# Side-chain variants of a minibinder against a Hymenobacter STAS/SEC14 domain-containing protein

The site on this STAS/SEC14 domain-containing protein from Hymenobacter poses a problem of mixed chemistry. A helix presents isoleucine and leucine next to threonine hydroxyls, with arginine and acidic residues nearby. A binder has to cover the nonpolar surface while accommodating polar groups that would otherwise face water.

Target sequence: MELQPLFETPNFTIAHDDLHHWLYISWRGEYDCTAVITGCILILRHIELTKSQKILNDSSQVLDGWNEVTRWVGESFFQELANHGVRAVAWVKAEDWPAKAAINEAMQYVSQPLADTFDDTVAACRWLENIR

Starting minibinder, 84 residues: HIELLLTILGYLAIPNVEEQKREFRKFAETLEDELLFTAAKILRALYFQAKKEGKSDERIAAIIFLLVIVQAVRYENKQRKKAQ

A model of the two together, with the target as the first chain:
Amino acid sequence: MELQPLFETPNFTIAHDDLHHWLYISWRGEYDCTAVITGCILILRHIELTKSQKILNDSSQVLDGWNEVTRWVGESFFQELANHGVRAVAWVKAEDWPAKAAINEAMQYVSQPLADTFDDTVAACRWLENIR
Amino acid sequence: HIELLLTILGYLAIPNVEEQKREFRKFAETLEDELLFTAAKILRALYFQAKKEGKSDERIAAIIFLLVIVQAVRYENKQRKKAQ
Repeated sequence: MELQPLFETPNFTIAHDDLHHWLYISWRGEYDCTAVITGCILILRHIELTKSQKILNDSSQVLDGWNEVTRWVGESFFQELANHGVRAVAWVKAEDWPAKAAINEAMQYVSQPLADTFDDTVAACRWLENIR
Repeated sequence: HIELLLTILGYLAIPNVEEQKREFRKFAETLEDELLFTAAKILRALYFQAKKEGKSDERIAAIIFLLVIVQAVRYENKQRKKAQ
């Protein structure tokens, strides 16, 4: 990965992977529902700016606190990604058990774009590389 | 919270971007956690409405930036309390 940072805070990163030509997102630590929605808005903005069609969504270090928006994430946010031209999302699951459960719940609502979950970034990258 | 909404709209109307950022940051730093949460909700609603109405990119970017300021202040407050 050759990451070019686009947006950085202590607990949230958006970067462009110049080798694979996709967005890398890292969520770290505690999030409530409003903070998750803010992160989603920032992702949509950077998709508009970069025209990226693939996302590596790294939630490996995220904690819980956002269970009330899991449906919105899976239904509305993922649909907006598709509307913006995103074709695939690889979602690396949290190590934290409650946050992992929230991710699995959100995935139940996803209809588009193509998306899958992974236990690590290596598997996620391999899968995402093979999507045309 | 109509007063908070009107205050936020007032900051969004400041034409100078650097003044807008600076003055809104000062304002956000005066807010208690409950009002910061409400401000974030207001700004995300303004964002979605602006996108639905097809507002200018300049307007949408301003809303996003104020929302980022609110979340930064909320994060900083939370870290300060953990350090106590």

All structures and outcomes here are predicted by computation, and none has been checked by experiment. Each trial makes one mutation in the binder and is compared with the baseline, the best design up to that point.

## 1. Ile64 to Phe

Ile64, in binder helix 4, rests against target Ile41 and Arg45. With Phe here, the predicted association seems to deteriorate sharply. No reliable bound arrangement emerges, perhaps because the ring is too bulky for this space. Ile64 stays.

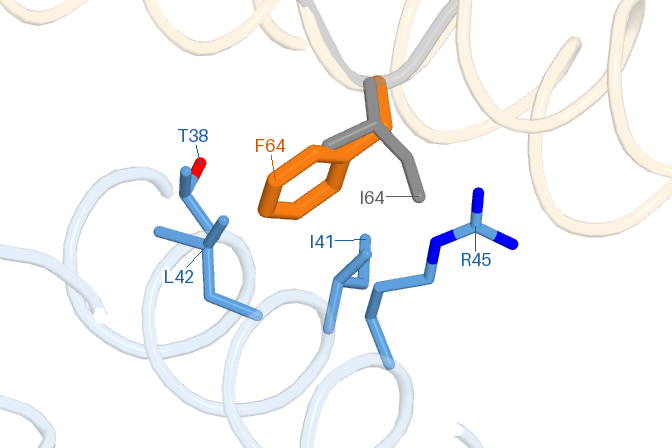
Ile64 to Phe, laid onto the earlier design's pose, with the old side chain gray, the new one orange, and target Thr38, Ile41, Leu42 and Arg45 blue. The close-ups each come from a single predicted structure, whose polar contacts are dashed; the text counts only contacts that most of the models share.

## 2. Asn16 to Asp

Asn16 lies in a binder loop and has no persistent target contact. The Asp variant looks like a better binder than the baseline in the prediction, and is carried forward. Asp16 also lacks a lasting partner on the target, so contacts do not explain the gain.

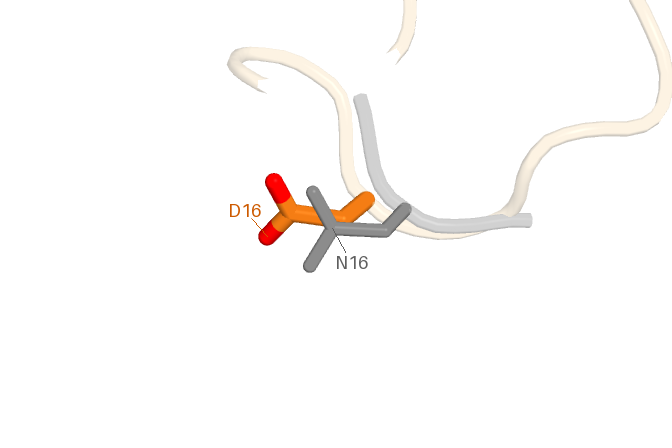
Asn16 to Asp, with no target residue near enough to draw.

## 3. Gln71 to His

Gln71, in helix 4, hydrogen-bonds to the target's Thr34 backbone and to Thr38, and lies against target Ala35 and Thr38. In the presence of His, predicted binding appears greatly diminished. His71 keeps the packing but loses the hydrogen bonds, suggesting that a rigid ring cannot reproduce the reach and fit of the amide. Gln71 stays.

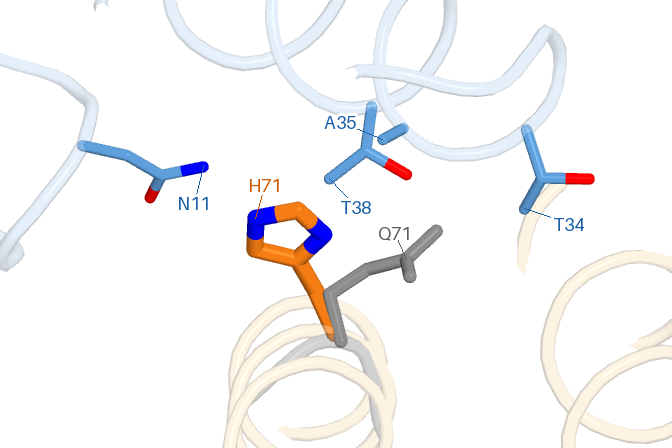
Gln71 to His, with target Asn11, Thr34, Ala35 and Thr38.

## 4. Lys41 to Gly

The binder's Lys41, in helix 3, only grazes target Thr34. With Gly, the modelled association seems to hold. The marginal contact disappears and probably contributes little. The baseline is unchanged.

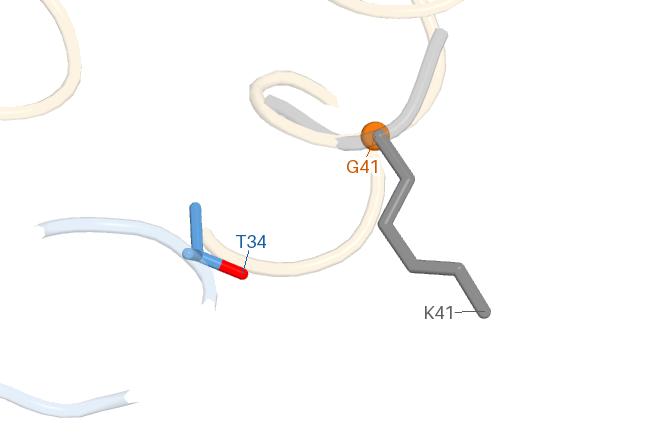
Lys41 to Gly, with target Thr34.

## 5. Tyr47 to Trp

Tyr47, in helix 3, covers target Ile41. The Trp variant is predicted to be a far worse binder than the baseline. It cannot be placed on the target with confidence, possibly because the larger indole does not fit where the phenol does. Tyr47 stays.

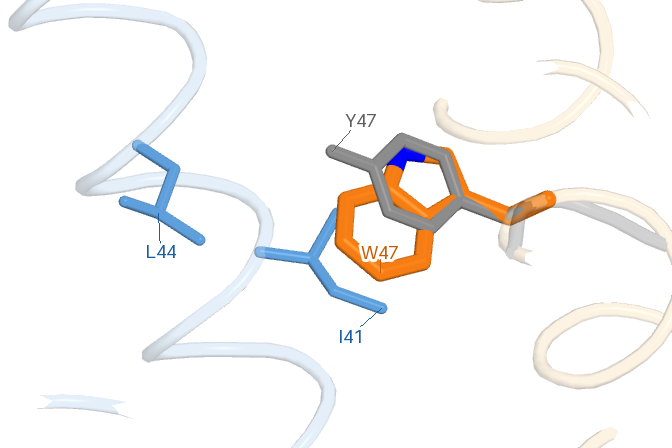
Tyr47 to Trp, laid onto the earlier design's pose, with target Ile41 and Leu44.

## 6. Ile64 to Leu

This mutation exchanges the helix 4 side chain against target Ile41 and Arg45 for its isomer. In the presence of Leu, computed binding appears severely diminished, and the binder's placement becomes uncertain. Taken with the Phe variant, this suggests that the position needs the shape of isoleucine as well as its hydrophobicity. Ile64 is retained.

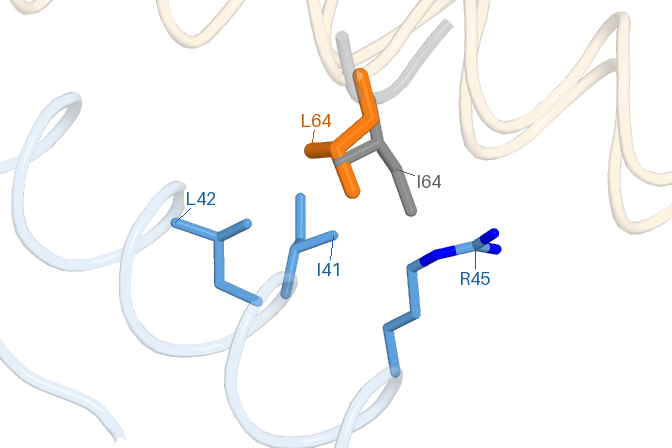
Ile64 to Leu, with target Ile41, Leu42 and Arg45.

## 7. Val68 to Leu

Val68, in helix 4, nestles against target Phe7 and Leu42. With Leu, the predicted association seems to deteriorate greatly. No dependable complex results; the extra carbon may overfill a snug hydrophobic contact. Val68 stays.

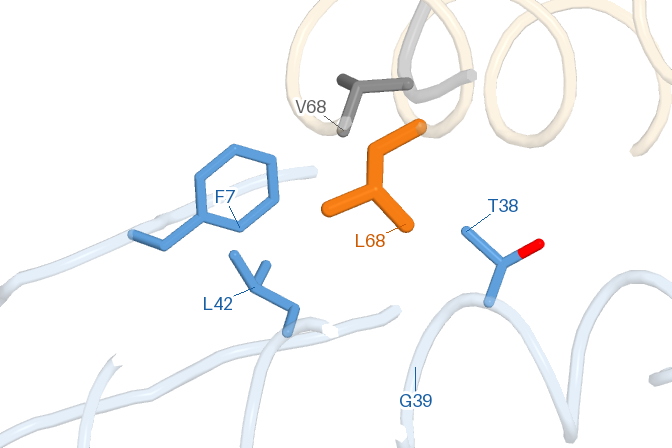
Val68 to Leu, with target Phe7, Thr38, Gly39 and Leu42.

## 8. Arg74 to Asn

Arg74, in helix 4, forms a salt bridge with target Asp32. The Asn variant looks, as modelled, like a much worse binder than the baseline. Its position on the target is unresolved, plausibly because a short, neutral amide cannot replace the charge pair. Arg74 stays.

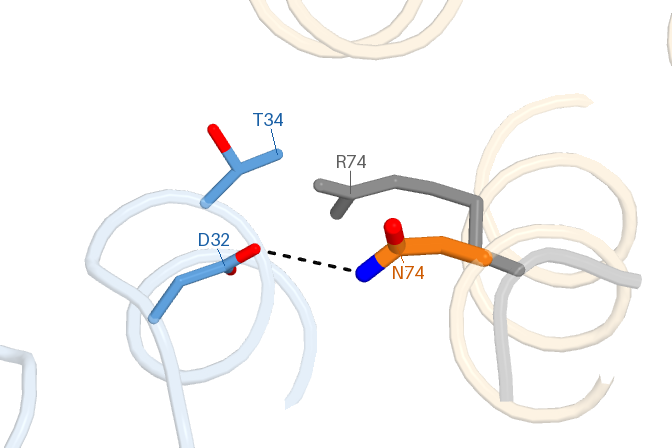
Arg74 to Asn, with target Asp32 and Thr34.

## 9. Gln71 to Leu

Gln71 both packs and hydrogen-bonds in the patch formed by target Thr34, Ala35 and Thr38. In the presence of Leu, predicted binding appears strongly diminished, with no well-defined complex. Like His, Leu probably lacks the slender shape and well-placed polar tip that suit this patch. Gln71 is retained.

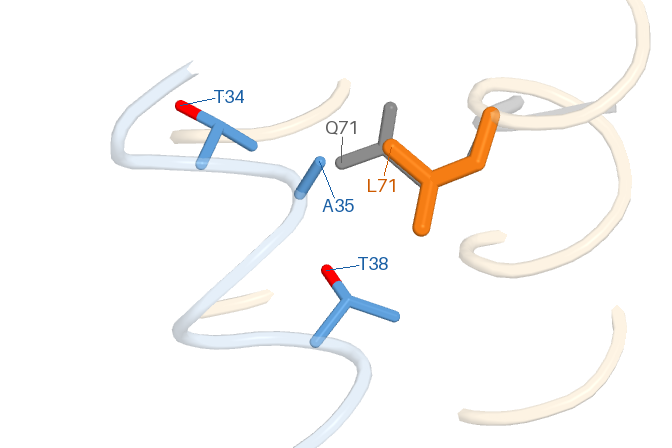
Gln71 to Leu, with target Thr34, Ala35 and Thr38.

## 10. Arg59 to Tyr

Arg59, in helix 4, makes no sustained contact with the target. With Tyr, the computed association seems to hold. Tyr59 makes none either, consistent with a position outside the interface. The baseline is unchanged.

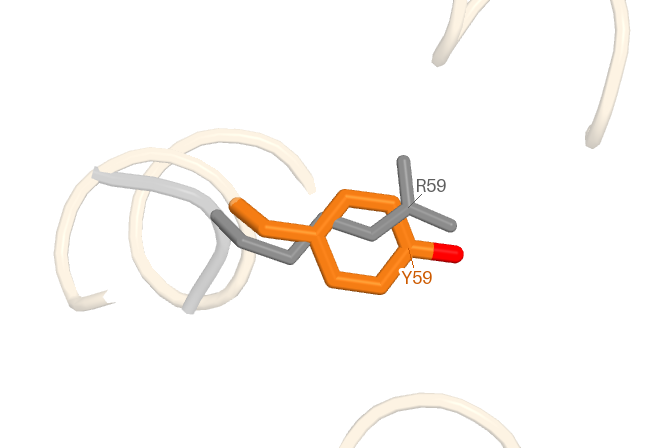
Arg59 to Tyr, with no target residue near enough to draw.

## 11. Ala61 to Thr

Ala61, in helix 4, just brushes target Arg45. The Thr variant is predicted to bind neither better nor worse than the baseline. Thr61 gains a hydrogen bond to that arginine, which may do little more than replace one with water. The mutation is not kept.

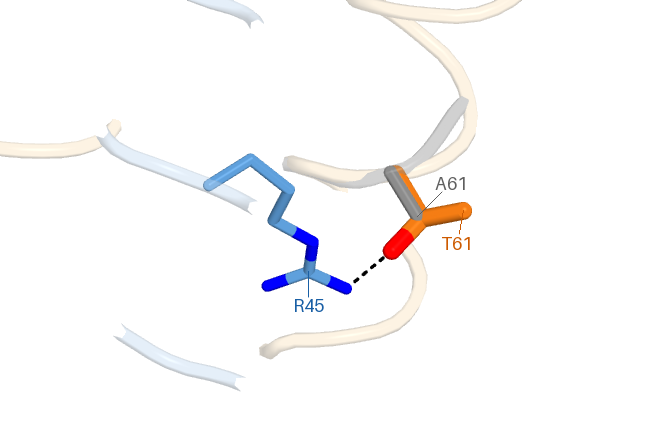
Ala61 to Thr, with target Arg45.

## 12. Ala61 to Asp

The same alanine, at the fringe of target Arg45, now gives way to a carboxylate. In the presence of Asp, predicted binding appears enhanced. Asp61 forms a salt bridge with the arginine, which also pairs with binder Asp57. Since neutral Thr brings no gain, charge is the likely advantage. This variant becomes the baseline.

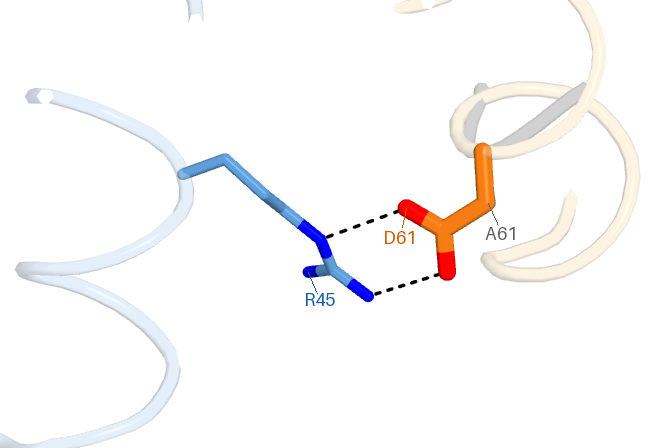
Ala61 to Asp, with target Arg45.

## 13. Arg74 to Asn

This mutation recurs on the baseline carrying Asp61, where Arg74 still pairs with target Asp32. With Asn, the modelled association seems to deteriorate, though less steeply than before. Asn74 hydrogen-bonds to target Asp32, and binder Lys78 takes up the salt bridge. However, binder Arg44 loses its hydrogen bond to target Thr34, and Gln71 its bond to that residue's backbone. The rearrangement apparently compensates only in part, and Arg74 stays.

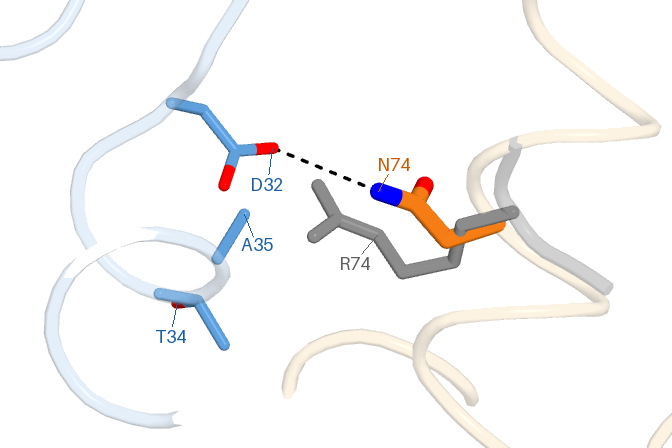
Arg74 to Asn, with target Asp32, Thr34 and Ala35.

## 14. Arg44 to Ile

Arg44, in helix 3, hydrogen-bonds to target Thr34 and leans on target Ile37. The Ile variant looks like a better binder than the baseline in the prediction, and is carried forward. Ile44 packs against both residues. Binder Gln71 trades its packing on Thr34 for a further hydrogen bond to it, and binder Arg74 also bonds to this threonine. A compact nonpolar side chain may cover the patch better while other residues satisfy the hydroxyl.

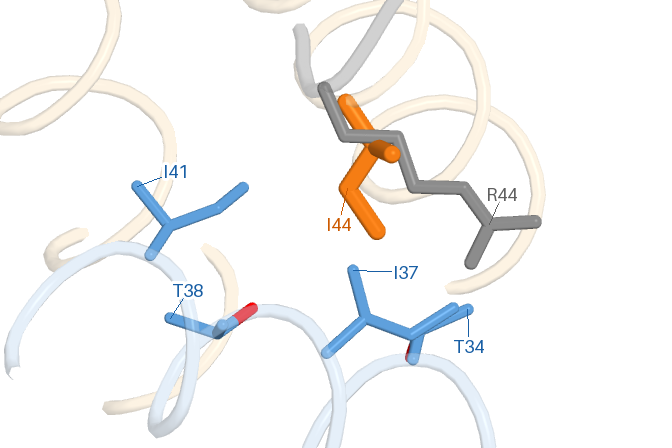
Arg44 to Ile, with target Thr34, Ile37, Thr38 and Ile41.

## 15. Tyr75 to Ala

Tyr75, in helix 4, lies against Pro10 and Asn11 in a target loop. In the presence of Ala, computed binding appears unaffected. The loop contacts vanish, as does the salt bridge between binder Lys82 and target Glu30, so this edge of the interface probably contributes little. The baseline keeps Tyr75.

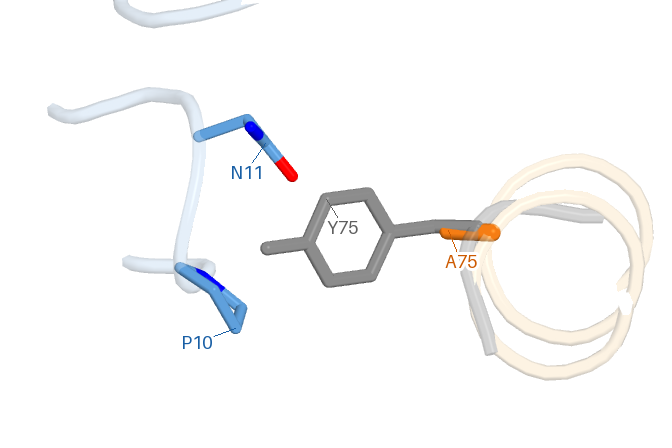
Tyr75 to Ala, with target Pro10 and Asn11.

## 16. Leu67 to Gln

Leu67, in helix 4, sits against target Thr38. With Gln, the predicted association seems to hold. Gln67 only skims target Thr38 and Ile41, and binder Gln71 loses its hydrogen bonds to the target's Thr34 backbone and Thr38. New packing of binder Ile64 against target Leu42 may offset this, but the result also hints that those bonds alone do not explain the preference for Gln71. Leu67 stays.

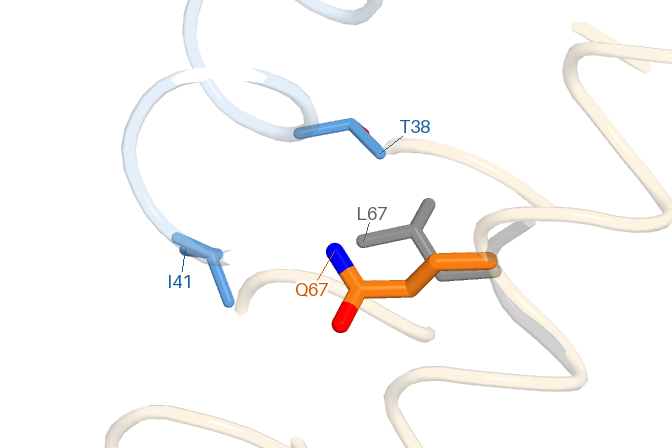
Leu67 to Gln, with target Thr38 and Ile41.

## 17. Lys78 to His

Lys78, in helix 4, forms a salt bridge with target Glu30. The His variant looks, as modelled, like neither a better nor a worse binder than the baseline. His78 hydrogen-bonds to the glutamate and rests against it, apparently an even exchange. Lys78 stays.

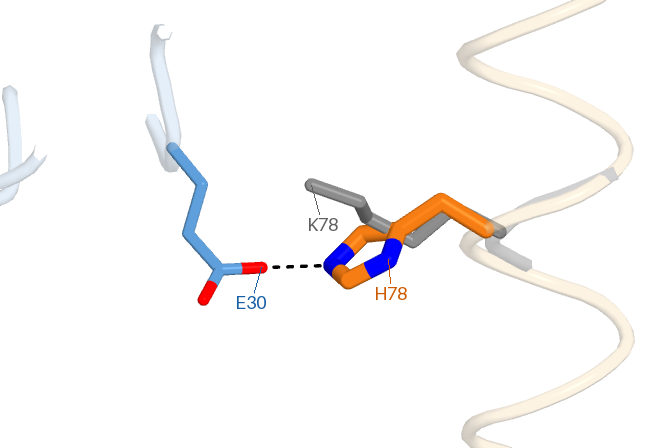
Lys78 to His, with target Glu30.

## The final design and what the target favors

The best design carries Asn16 to Asp, Ala61 to Asp and Arg44 to Ile, and is predicted to bind far better than the starting design.

Final sequence: HIELLLTILGYLAIPDVEEQKREFRKFAETLEDELLFTAAKILIALYFQAKKEGKSDERIDAIIFLLVIVQAVRYENKQRKKAQ

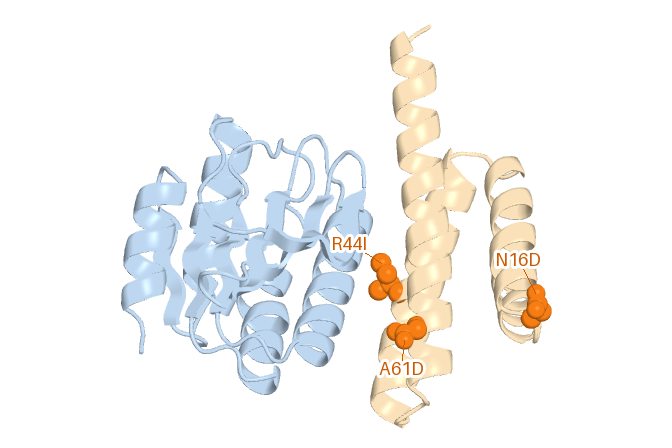
The whole final complex, with the target pale blue, the binder pale orange, and side chains that differ from the start as orange spheres.

The predictions favor a closely fitted nonpolar core on binder helices 3 and 4: Ile44 against target Thr34 and Ile37; Tyr47, Phe48 and Ile64 around target Ile41; and Val68 against target Phe7 and Leu42. Beside this core, they favor Gln71 at the target's threonines, Arg74 opposite target Asp32, and a carboxylate at position 61 facing target Arg45. They also favor Asp16 in the binder, for reasons the contacts do not reveal.

Binder positions 41, 59, 67, 75 and 78 tolerate the mutations tried, without benefit. The changes that the predictions disfavor are added bulk at 47, 64 or 68, altered branching at 64, His or Leu at 71, and a short, neutral side chain at 74.